Computed effects of sequence replacements in an antibody Fv directed at a TGS domain-containing protein

The target is a TGS domain-containing protein from Gammaproteobacteria; the chain shown may be one domain of it.

Target sequence: GRIMELPKGSTAVDFAYAVPTDVGNSCIACRINRRLAPLSEPLQSGSTVEIVSAPGARPNPTWLNFVVTGKARTHIRHALKLQR

Starting binder, heavy (H:) and light (L:) variable domains: VH: QVQLVQSGAEVKKPGSSVKVSCKASGGSSDDYAISWVRQAPGQGLEWMGWIFPLVGTTNYAQKFQGRVIITADESSNTAYMELNSLKSEDTAVYYCAKENVITVTVNGVDRDNLIDIWGQGTMVTVSS VL: DIVLTQTPLSLPVSLGDQASISCRSSQSLLDSDGNNDLHWYLQKPGQSPKLLIYKASNRASGVPDRFSGSGSGTDFTLKISRVEAEDLGVYFCSQTILDRSPTFGAGTKLELK

Backbone model:
Amino acid sequence: GRIMELPKGSTAVDFAYAVPTDVGNSCIACRINRRLAPLSEPLQSGSTVEIVSAPGARPNPTWLNFVVTGKARTHIRHALKLQR
Amino acid sequence: QVQLVQSGAEVKKPGSSVKVSCKASGGSSDDYAISWVRQAPGQGLEWMGWIFPLVGTTNYAQKFQGRVIITADESSNTAYMELNSLKSEDTAVYYCAKENVITVTVNGVDRDNLIDIWGQGTMVTVSS
Amino acid sequence: DIVLTQTPLSLPVSLGDQASISCRSSQSLLDSDGNNDLHWYLQKPGQSPKLLIYKASNRASGVPDRFSGSGSGTDFTLKISRVEAEDLGVYFCSQTILDRSPTFGAGTKLELK
Repeated sequence: GRIMELPKGSTAVDFAYAVPTDVGNSCIACRINRRLAPLSEPLQSGSTVEIVSAPGARPNPTWLNFVVTGKARTHIRHALKLQR
Repeated sequence: QVQLVQSGAEVKKPGSSVKVSCKASGGSSDDYAISWVRQAPGQGLEWMGWIFPLVGTTNYAQKFQGRVIITADESSNTAYMELNSLKSEDTAVYYCAKENVITVTVNGVDRDNLIDIWGQGTMVTVSS
Repeated sequence: DIVLTQTPLSLPVSLGDQASISCRSSQSLLDSDGNNDLHWYLQKPGQSPKLLIYKASNRASGVPDRFSGSGSGTDFTLKISRVEAEDLGVYFCSQTILDRSPTFGAGTKLELK
């Protein structure tokens, strides 16, 4: 597939906020190289990433502890603020 | 073609709890959630929450947060919805339903996000 | 939460009539792929809901072509070209926009005059 460049240390959550669709807020699981993996697992160069999302899912506040991209942080904070 | 079969009707007293089961059989969809939706007599449908059995992740509607517990037993393909501290307004038919999930890669999105297969419903009556 | 407002709430008809049911959404249901995440269900008395139309305009498997859905964004319509006895019941719209909880309209009862 298509190649996407992310900063070193990026996770599946960083990827979810970087793809052309806005599915980050709804992310519930991921597969890395077709293996079910924790959302906090750092991605390796050349990895194949699949995000699983579902309607009604909301960001977990703990995601702020491991995401590295500014886009992910900004969107997560915004979504958590709207939940209040 | 997944089929969802629910446990039988229940009569409960206020303050008690109810646990409704939903057994999936037939088809084999790997990535779906089991949603719970209720319908009070003569009323519309109200989404309560879902569980994604593959990883055990749950999501609850704000209204039911703190009162509902949704679980799954992968070995029996059965999901459960437990509603605590029952009140008369909790009298309703409770449905489980298959809710499709979305998968995303760099190549695109498979947006099959809808609730399509429903169980037969379980009537829960709360009366003193 | 996204509010879906259905009109009318009750629709008396004669068999053979054309019927039209409206669903308005408090927010756009257009997703990033250009699809509308709005669906229609029929619930017959004593039965669970059955999917009729998904993504605004696509008929579910086994649904007769007298059912059609249309609309985009916030305004959606379900039409029945010739009402048959088996079509009587309550019609619900619902939405499954990705980062929102699913919600349902209050329903429209299609009933004989």

All structures and all binding outcomes below come from computational prediction; none has been measured in an assay. Residues are numbered sequentially along each chain, and those without a prefix belong to the target.

Step 1. If H:Thr105Lys + L:Leu98Phe were made, binding of this binder to the target would probably be severely compromised. In the starting design, H:Thr105 in CDR-H3 rests against target Glu50. L:Leu98 in CDR-L3 packs on Val23, Ser26, Ala54 and Pro55, while its backbone hydrogen-bonds to Ser26 and Gly56. With both replacements, neither new side chain is placed confidently. Phenylalanine is bulkier than leucine and may not fit the same site, but the pair does not show which replacement does the harm. The starting design remains the baseline.

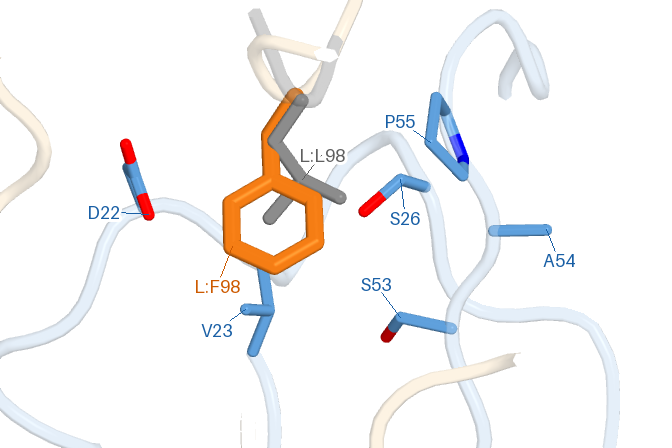
Close-up of L:Leu98Phe with target residues Asp22, Val23, Ser26, Ser53, Ala54 and Pro55; the old side chain is gray, the new one orange and the target's residues blue. These views use one predicted model apiece and draw its polar contacts as dashes; a bond that most other predictions lack is treated as absent in the text.

Step 2. The modeled complex suggests that H:Val101Ala + H:Asn107Lys, versus the baseline, loosens binding to the target. Both positions lie in CDR-H3. H:Val101 packs on target Val52, and the side chain of H:Asn107 hydrogen-bonds to the backbone of Arg2. The model gives no dependable position for either replacement. Alanine offers less nonpolar surface to Val52, and lysine brings a positive charge near Arg2; either could contribute, and the step cannot separate them. The baseline is unchanged.

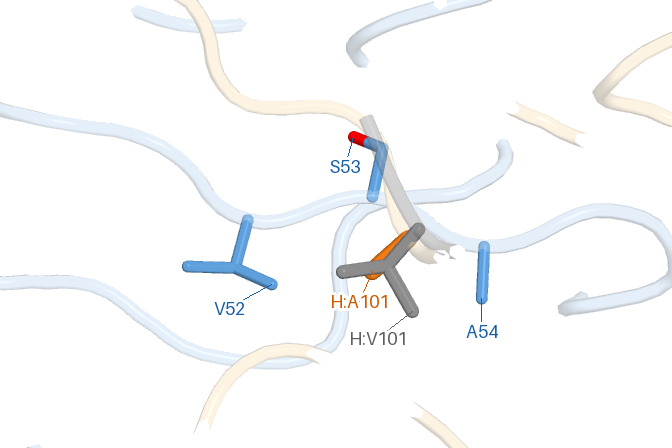
Close-up of H:Val101Ala with target residues Val52, Ser53 and Ala54.

Step 3. Checked L:Ser101Asn in silico; it looks like a wash. L:Ser101, in CDR-L3, makes only marginal contact with target Gly56, and asparagine does the same. One polar, uncharged side chain takes the place of another at the margin of the interface, which probably explains the small effect. Elsewhere, H:Asp31 no longer sits close to the like-charged Glu50, with no visible benefit in the prediction. The replacement is not carried forward.

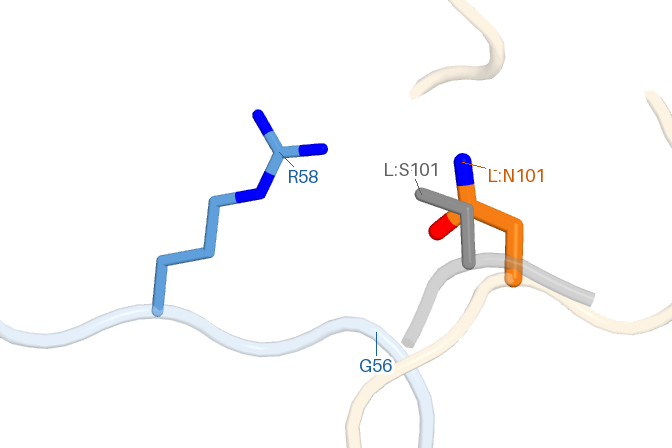
Close-up of L:Ser101Asn with target residues Gly56 and Arg58.

Step 4. Relative to the baseline, H:Arg111Glu + L:Leu98Gly is predicted to bind much worse. H:Arg111, in CDR-H3, only grazes target Val23, whereas L:Leu98 has the broad packing described in step 1. Neither replacement has a reliable modeled position. Glycine has no side chain with which to fill the leucine's place, a likely part of the loss, although the charge reversal at H:111 is made at the same time and its share is unknown. The baseline stands.

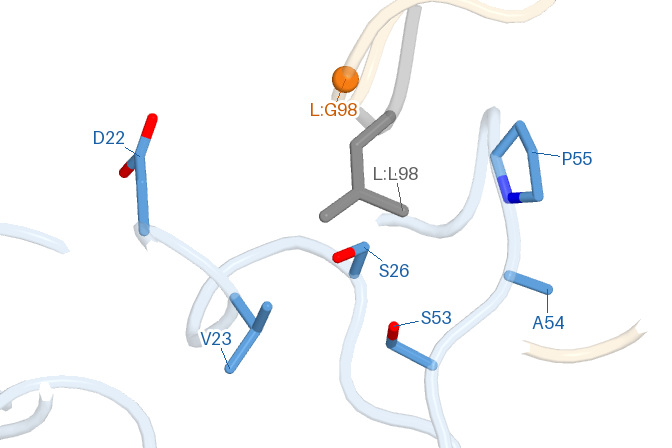
Close-up of L:Leu98Gly with target residues Asp22, Val23, Ser26, Ser53, Ala54 and Pro55.

Step 5. For the H:Asn107His variant, the predicted strength of binding persists, about level with the baseline. The asparagine's side-chain hydrogen bond to the backbone of target Arg2 disappears, and histidine makes no lasting contact in its place. This CDR-H3 hydrogen bond therefore seems to contribute little to the predicted binding. The design keeps asparagine.

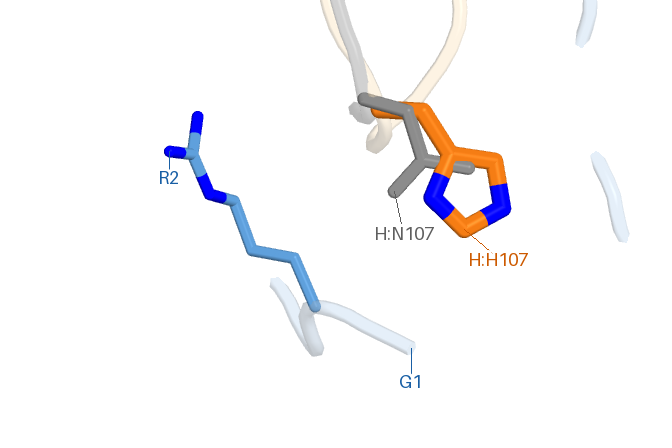
Close-up of H:Asn107His with target residues Gly1 and Arg2.

Step 6. Mutation: H:Arg111Glu; predicted binding call: weakened relative to the baseline. Here the charge reversal in CDR-H3 is tested alone. Arginine's contact with target Val23 is slight, so lost packing is a poor explanation, and glutamate's own position is uncertain. The neighboring target residue Asp22 is acidic, so a negative charge at H:111 may be unwelcome. Arginine stays.

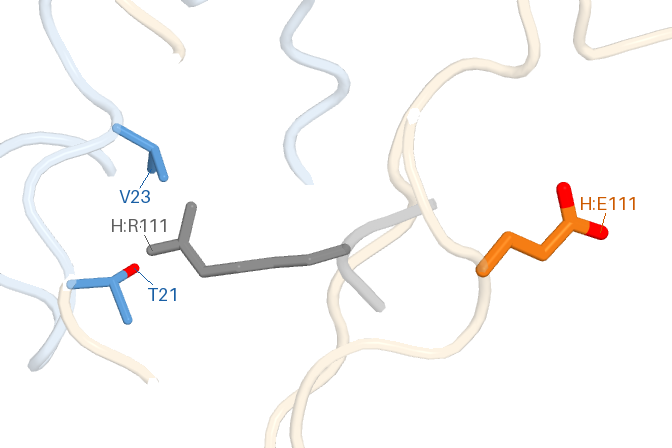
Close-up of H:Arg111Glu, the variant laid onto the earlier design's pose, with target residues Thr21 and Val23.

Step 7. If H:Leu54Ile + H:Arg111Phe were made, binding of this binder to the target would probably be badly compromised. H:Leu54, in CDR-H2, packs on target Leu36; H:Arg111 is the CDR-H3 residue beside Val23. The model cannot place isoleucine or phenylalanine with confidence. Phenylalanine removes the positive charge at H:111, while isoleucine alters the shape of the side chain facing Leu36. Which matters more is unresolved, and neither is kept.

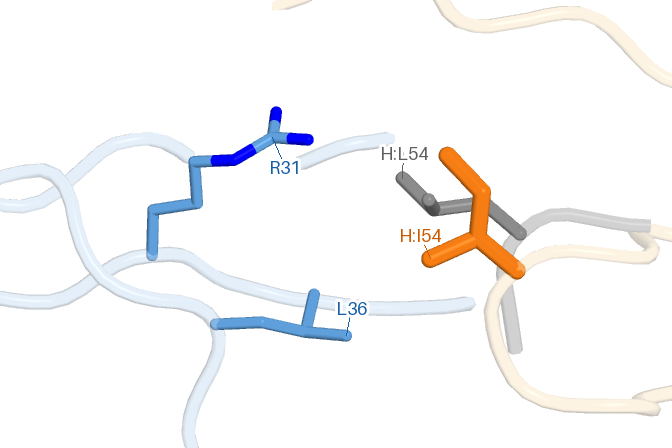
Close-up of H:Leu54Ile with target residues Arg31 and Leu36.

Step 8. The modeled complex suggests that H:Asp31Arg + H:Asn113Met, versus the baseline, greatly loosens binding to the target. H:Asp31, in CDR-H1, forms a salt bridge with target Arg31, though it also lies near the like-charged Glu50. H:Asn113, in CDR-H3, packs on Pro55. Both new side chains are left without a trustworthy position. Arginine would set positive charge against positive charge at Arg31, a plausible source of loss, but methionine's effect is not isolated. The baseline holds.

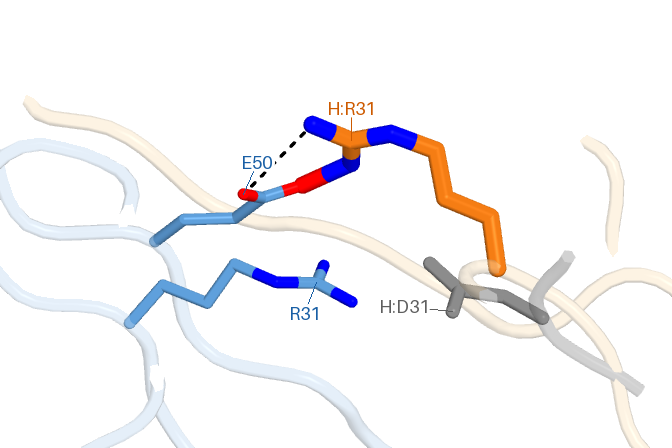
Close-up of H:Asp31Arg with target residues Arg31 and Glu50.

Step 9. Checked H:Val109Leu in silico; it looks like a binder downgrade. H:Val109, in CDR-H3, packs on target Thr21, and the model is unsure where leucine would go. Both side chains are nonpolar, so the difference is mainly one of size and shape; the larger leucine may be harder to accommodate. Valine is retained.

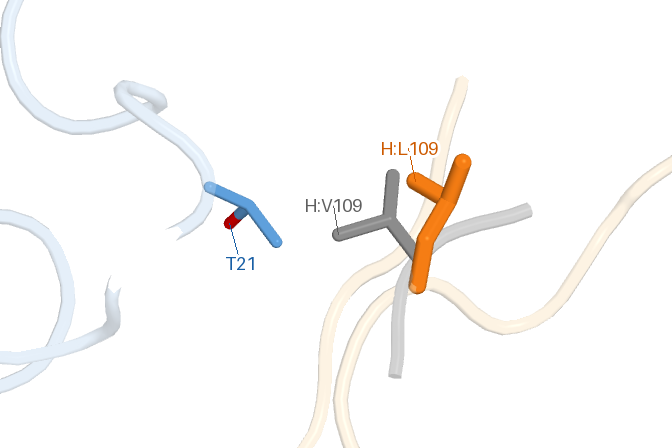
Close-up of H:Val109Leu with target residue Thr21.

Step 10. Relative to the baseline, H:Val106Gly is predicted to bind worse. H:Val106, in CDR-H3, packs on target Arg2 and Phe15. Glycine takes away that nonpolar side chain, and the loop residue loses its confident placement. The lost packing is the likely reason for the decline. Valine remains.

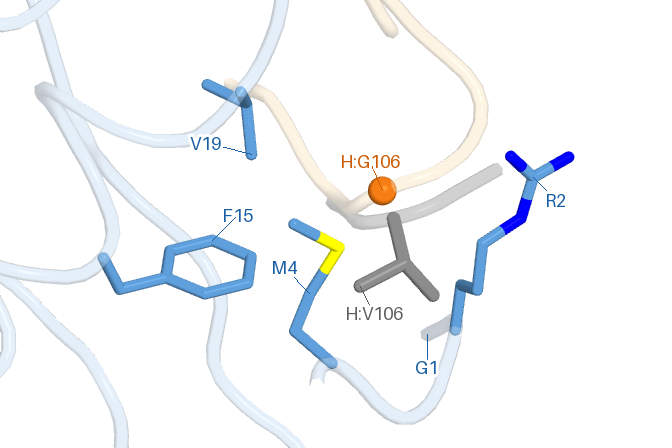
Close-up of H:Val106Gly with target residues Gly1, Arg2, Met4, Phe15 and Val19.

Step 11. For the L:Leu98Gln variant, the predicted strength of binding shrinks. This step tests the CDR-L3 leucine by itself. Glutamine is polar, and it probably suits the surroundings formed by target Val23, Ala54 and Pro55 less well than leucine does. Its modeled position is not dependable, so the fate of the backbone hydrogen bonds to Ser26 and Gly56 is also unclear. Leucine is kept.

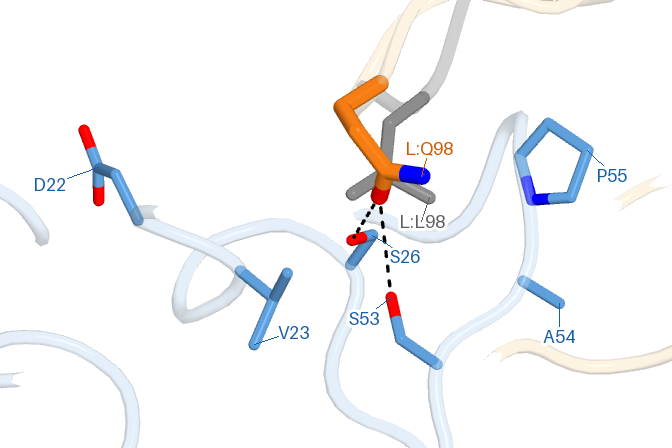
Close-up of L:Leu98Gln with target residues Asp22, Val23, Ser26, Ser53, Ala54 and Pro55.

Step 12. Mutation: H:Leu54Phe; predicted binding call: weakened relative to the baseline. In CDR-H2, leucine packs on target Leu36. Phenylalanine is also nonpolar, but it is larger and flat, and the model finds no settled place for it. Hydrophobic character alone is apparently not enough here; size or shape may matter too. The baseline retains leucine.

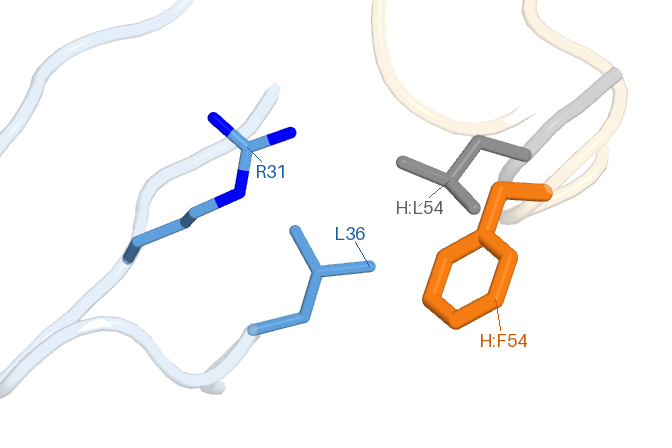
Close-up of H:Leu54Phe with target residues Arg31 and Leu36.

Step 13. If H:Glu99Met were made, binding of this binder to the target would probably be greatly improved. H:Glu99, in CDR-H3, has only fleeting contact with target Pro55; methionine packs on it. Exchanging a charged side chain for a nonpolar one beside proline is a plausible reason for the gain. The close approach of H:Asp31 to Glu50 also drops out, as it did without benefit in step 3. H:Met99 enters the baseline.

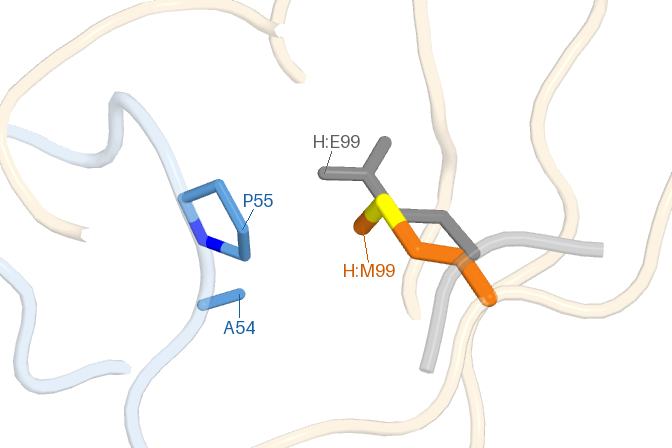
Close-up of H:Glu99Met with target residues Ala54 and Pro55.

Step 14. The modeled complex suggests that H:Val106Ile + L:Ser101Asn, versus the baseline, tightens binding to the target. In CDR-H3, valine's packing on target Arg2 and Phe15 becomes isoleucine's packing on Arg2, Ile3 and Met4. In CDR-L3, asparagine makes slight contact with Pro55 as well as Gly56. Side-chain hydrogen bonds from H:Asn59 to the backbone of Gly56 and from H:Asn107 to that of Arg2 are lost. The larger nonpolar side chain at H:106 may drive the gain, since L:Ser101Asn alone was predicted neutral in the earlier design, but the pair is not separated here. Both replacements are carried forward.

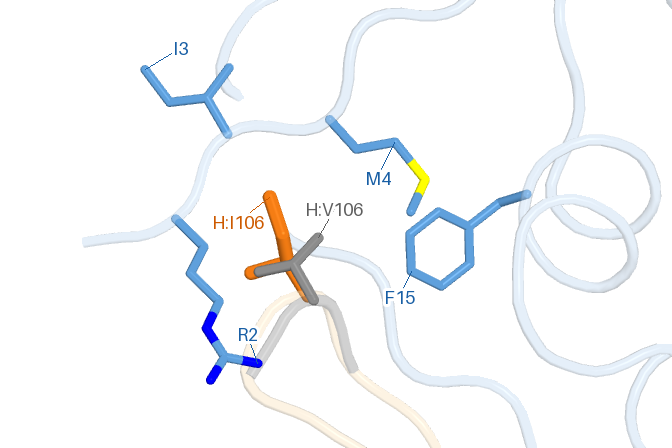
Close-up of H:Val106Ile with target residues Arg2, Ile3, Met4 and Phe15.

Step 15. Checked H:Ile102Val in silico; it looks like a binder upgrade. Both side chains pack on target Ser53 from CDR-H3, and the backbone hydrogen bond to that residue is preserved. Valine is slightly smaller, but the listed contacts do not explain the predicted gain. H:Val102 joins the baseline.

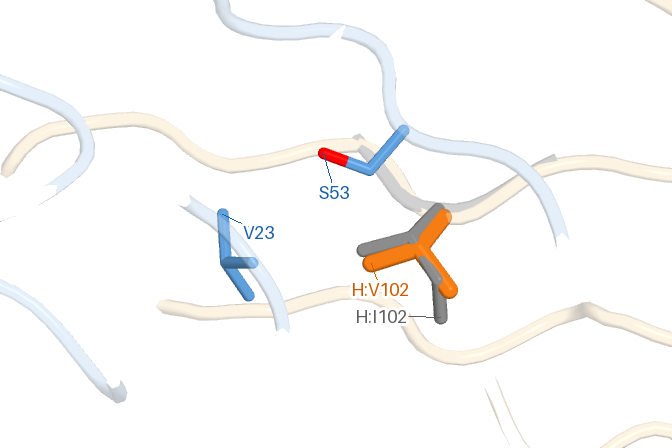
Close-up of H:Ile102Val with target residues Val23 and Ser53.

Step 16. Relative to the baseline, H:Met99Ile is predicted to bind much worse. Isoleucine still packs on target Pro55, and H:Thr103 and H:Asn113 gain contacts with Glu50 and Pro55, respectively. The side-chain hydrogen bond of H:Asn59 moves from the backbone of Pro55 to that of Gly56. These contacts do not account for so large a loss. Methionine's longer, unbranched side chain may simply suit the site better. H:Met99 stays.

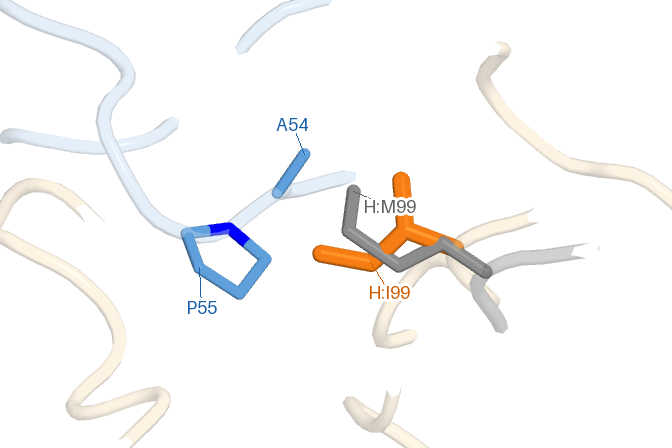
Close-up of H:Met99Ile with target residues Ala54 and Pro55.

The best design is therefore the one reached at step 15, carrying H:Glu99Met, H:Ile102Val, H:Val106Ile and L:Ser101Asn. It is predicted to bind far better than the starting design, and its modeled interface is confident.

Final binder, heavy and light variable domains: VH: QVQLVQSGAEVKKPGSSVKVSCKASGGSSDDYAISWVRQAPGQGLEWMGWIFPLVGTTNYAQKFQGRVIITADESSNTAYMELNSLKSEDTAVYYCAKMNVVTVTINGVDRDNLIDIWGQGTMVTVSS VL: DIVLTQTPLSLPVSLGDQASISCRSSQSLLDSDGNNDLHWYLQKPGQSPKLLIYKASNRASGVPDRFSGSGSGTDFTLKISRVEAEDLGVYFCSQTILDRNPTFGAGTKLELK

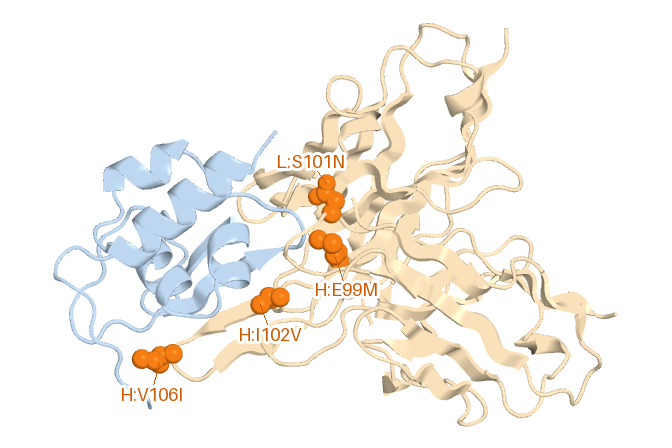
The whole final complex, with the target pale blue, the binder pale orange and the side chains that differ from the start shown as orange spheres.

The predictions favor a binder that meets this target with a mostly nonpolar surface and a few well-placed charges. At L:98, leucine is preferred: glutamine alone weakens predicted binding, and phenylalanine and glycine each appear in pairs with much weaker predicted binding. At H:99, methionine beside Pro55 is favored over both glutamate and isoleucine, so nonpolar contact alone is not sufficient. H:106 needs a nonpolar side chain; glycine is unfavorable, and isoleucine may improve on valine, though it was tested only with L:Ser101Asn. H:54 favors leucine against Leu36 over phenylalanine, with isoleucine unresolved, and H:109 favors valine over leucine. Valine also does well at H:102, for reasons the contacts leave open.

Among the charged positions, H:Arg111 is worth keeping: glutamate is unfavorable, and the final model shows a salt bridge to Asp22. H:Asp31 pairs with Arg31, and reversing its charge is best avoided, although that evidence comes from a double replacement. H:107 tolerates histidine, while lysine there is doubtful because it was tested only alongside H:Val101Ala. L:101 accepts serine or asparagine, and is a less promising place to seek large gains.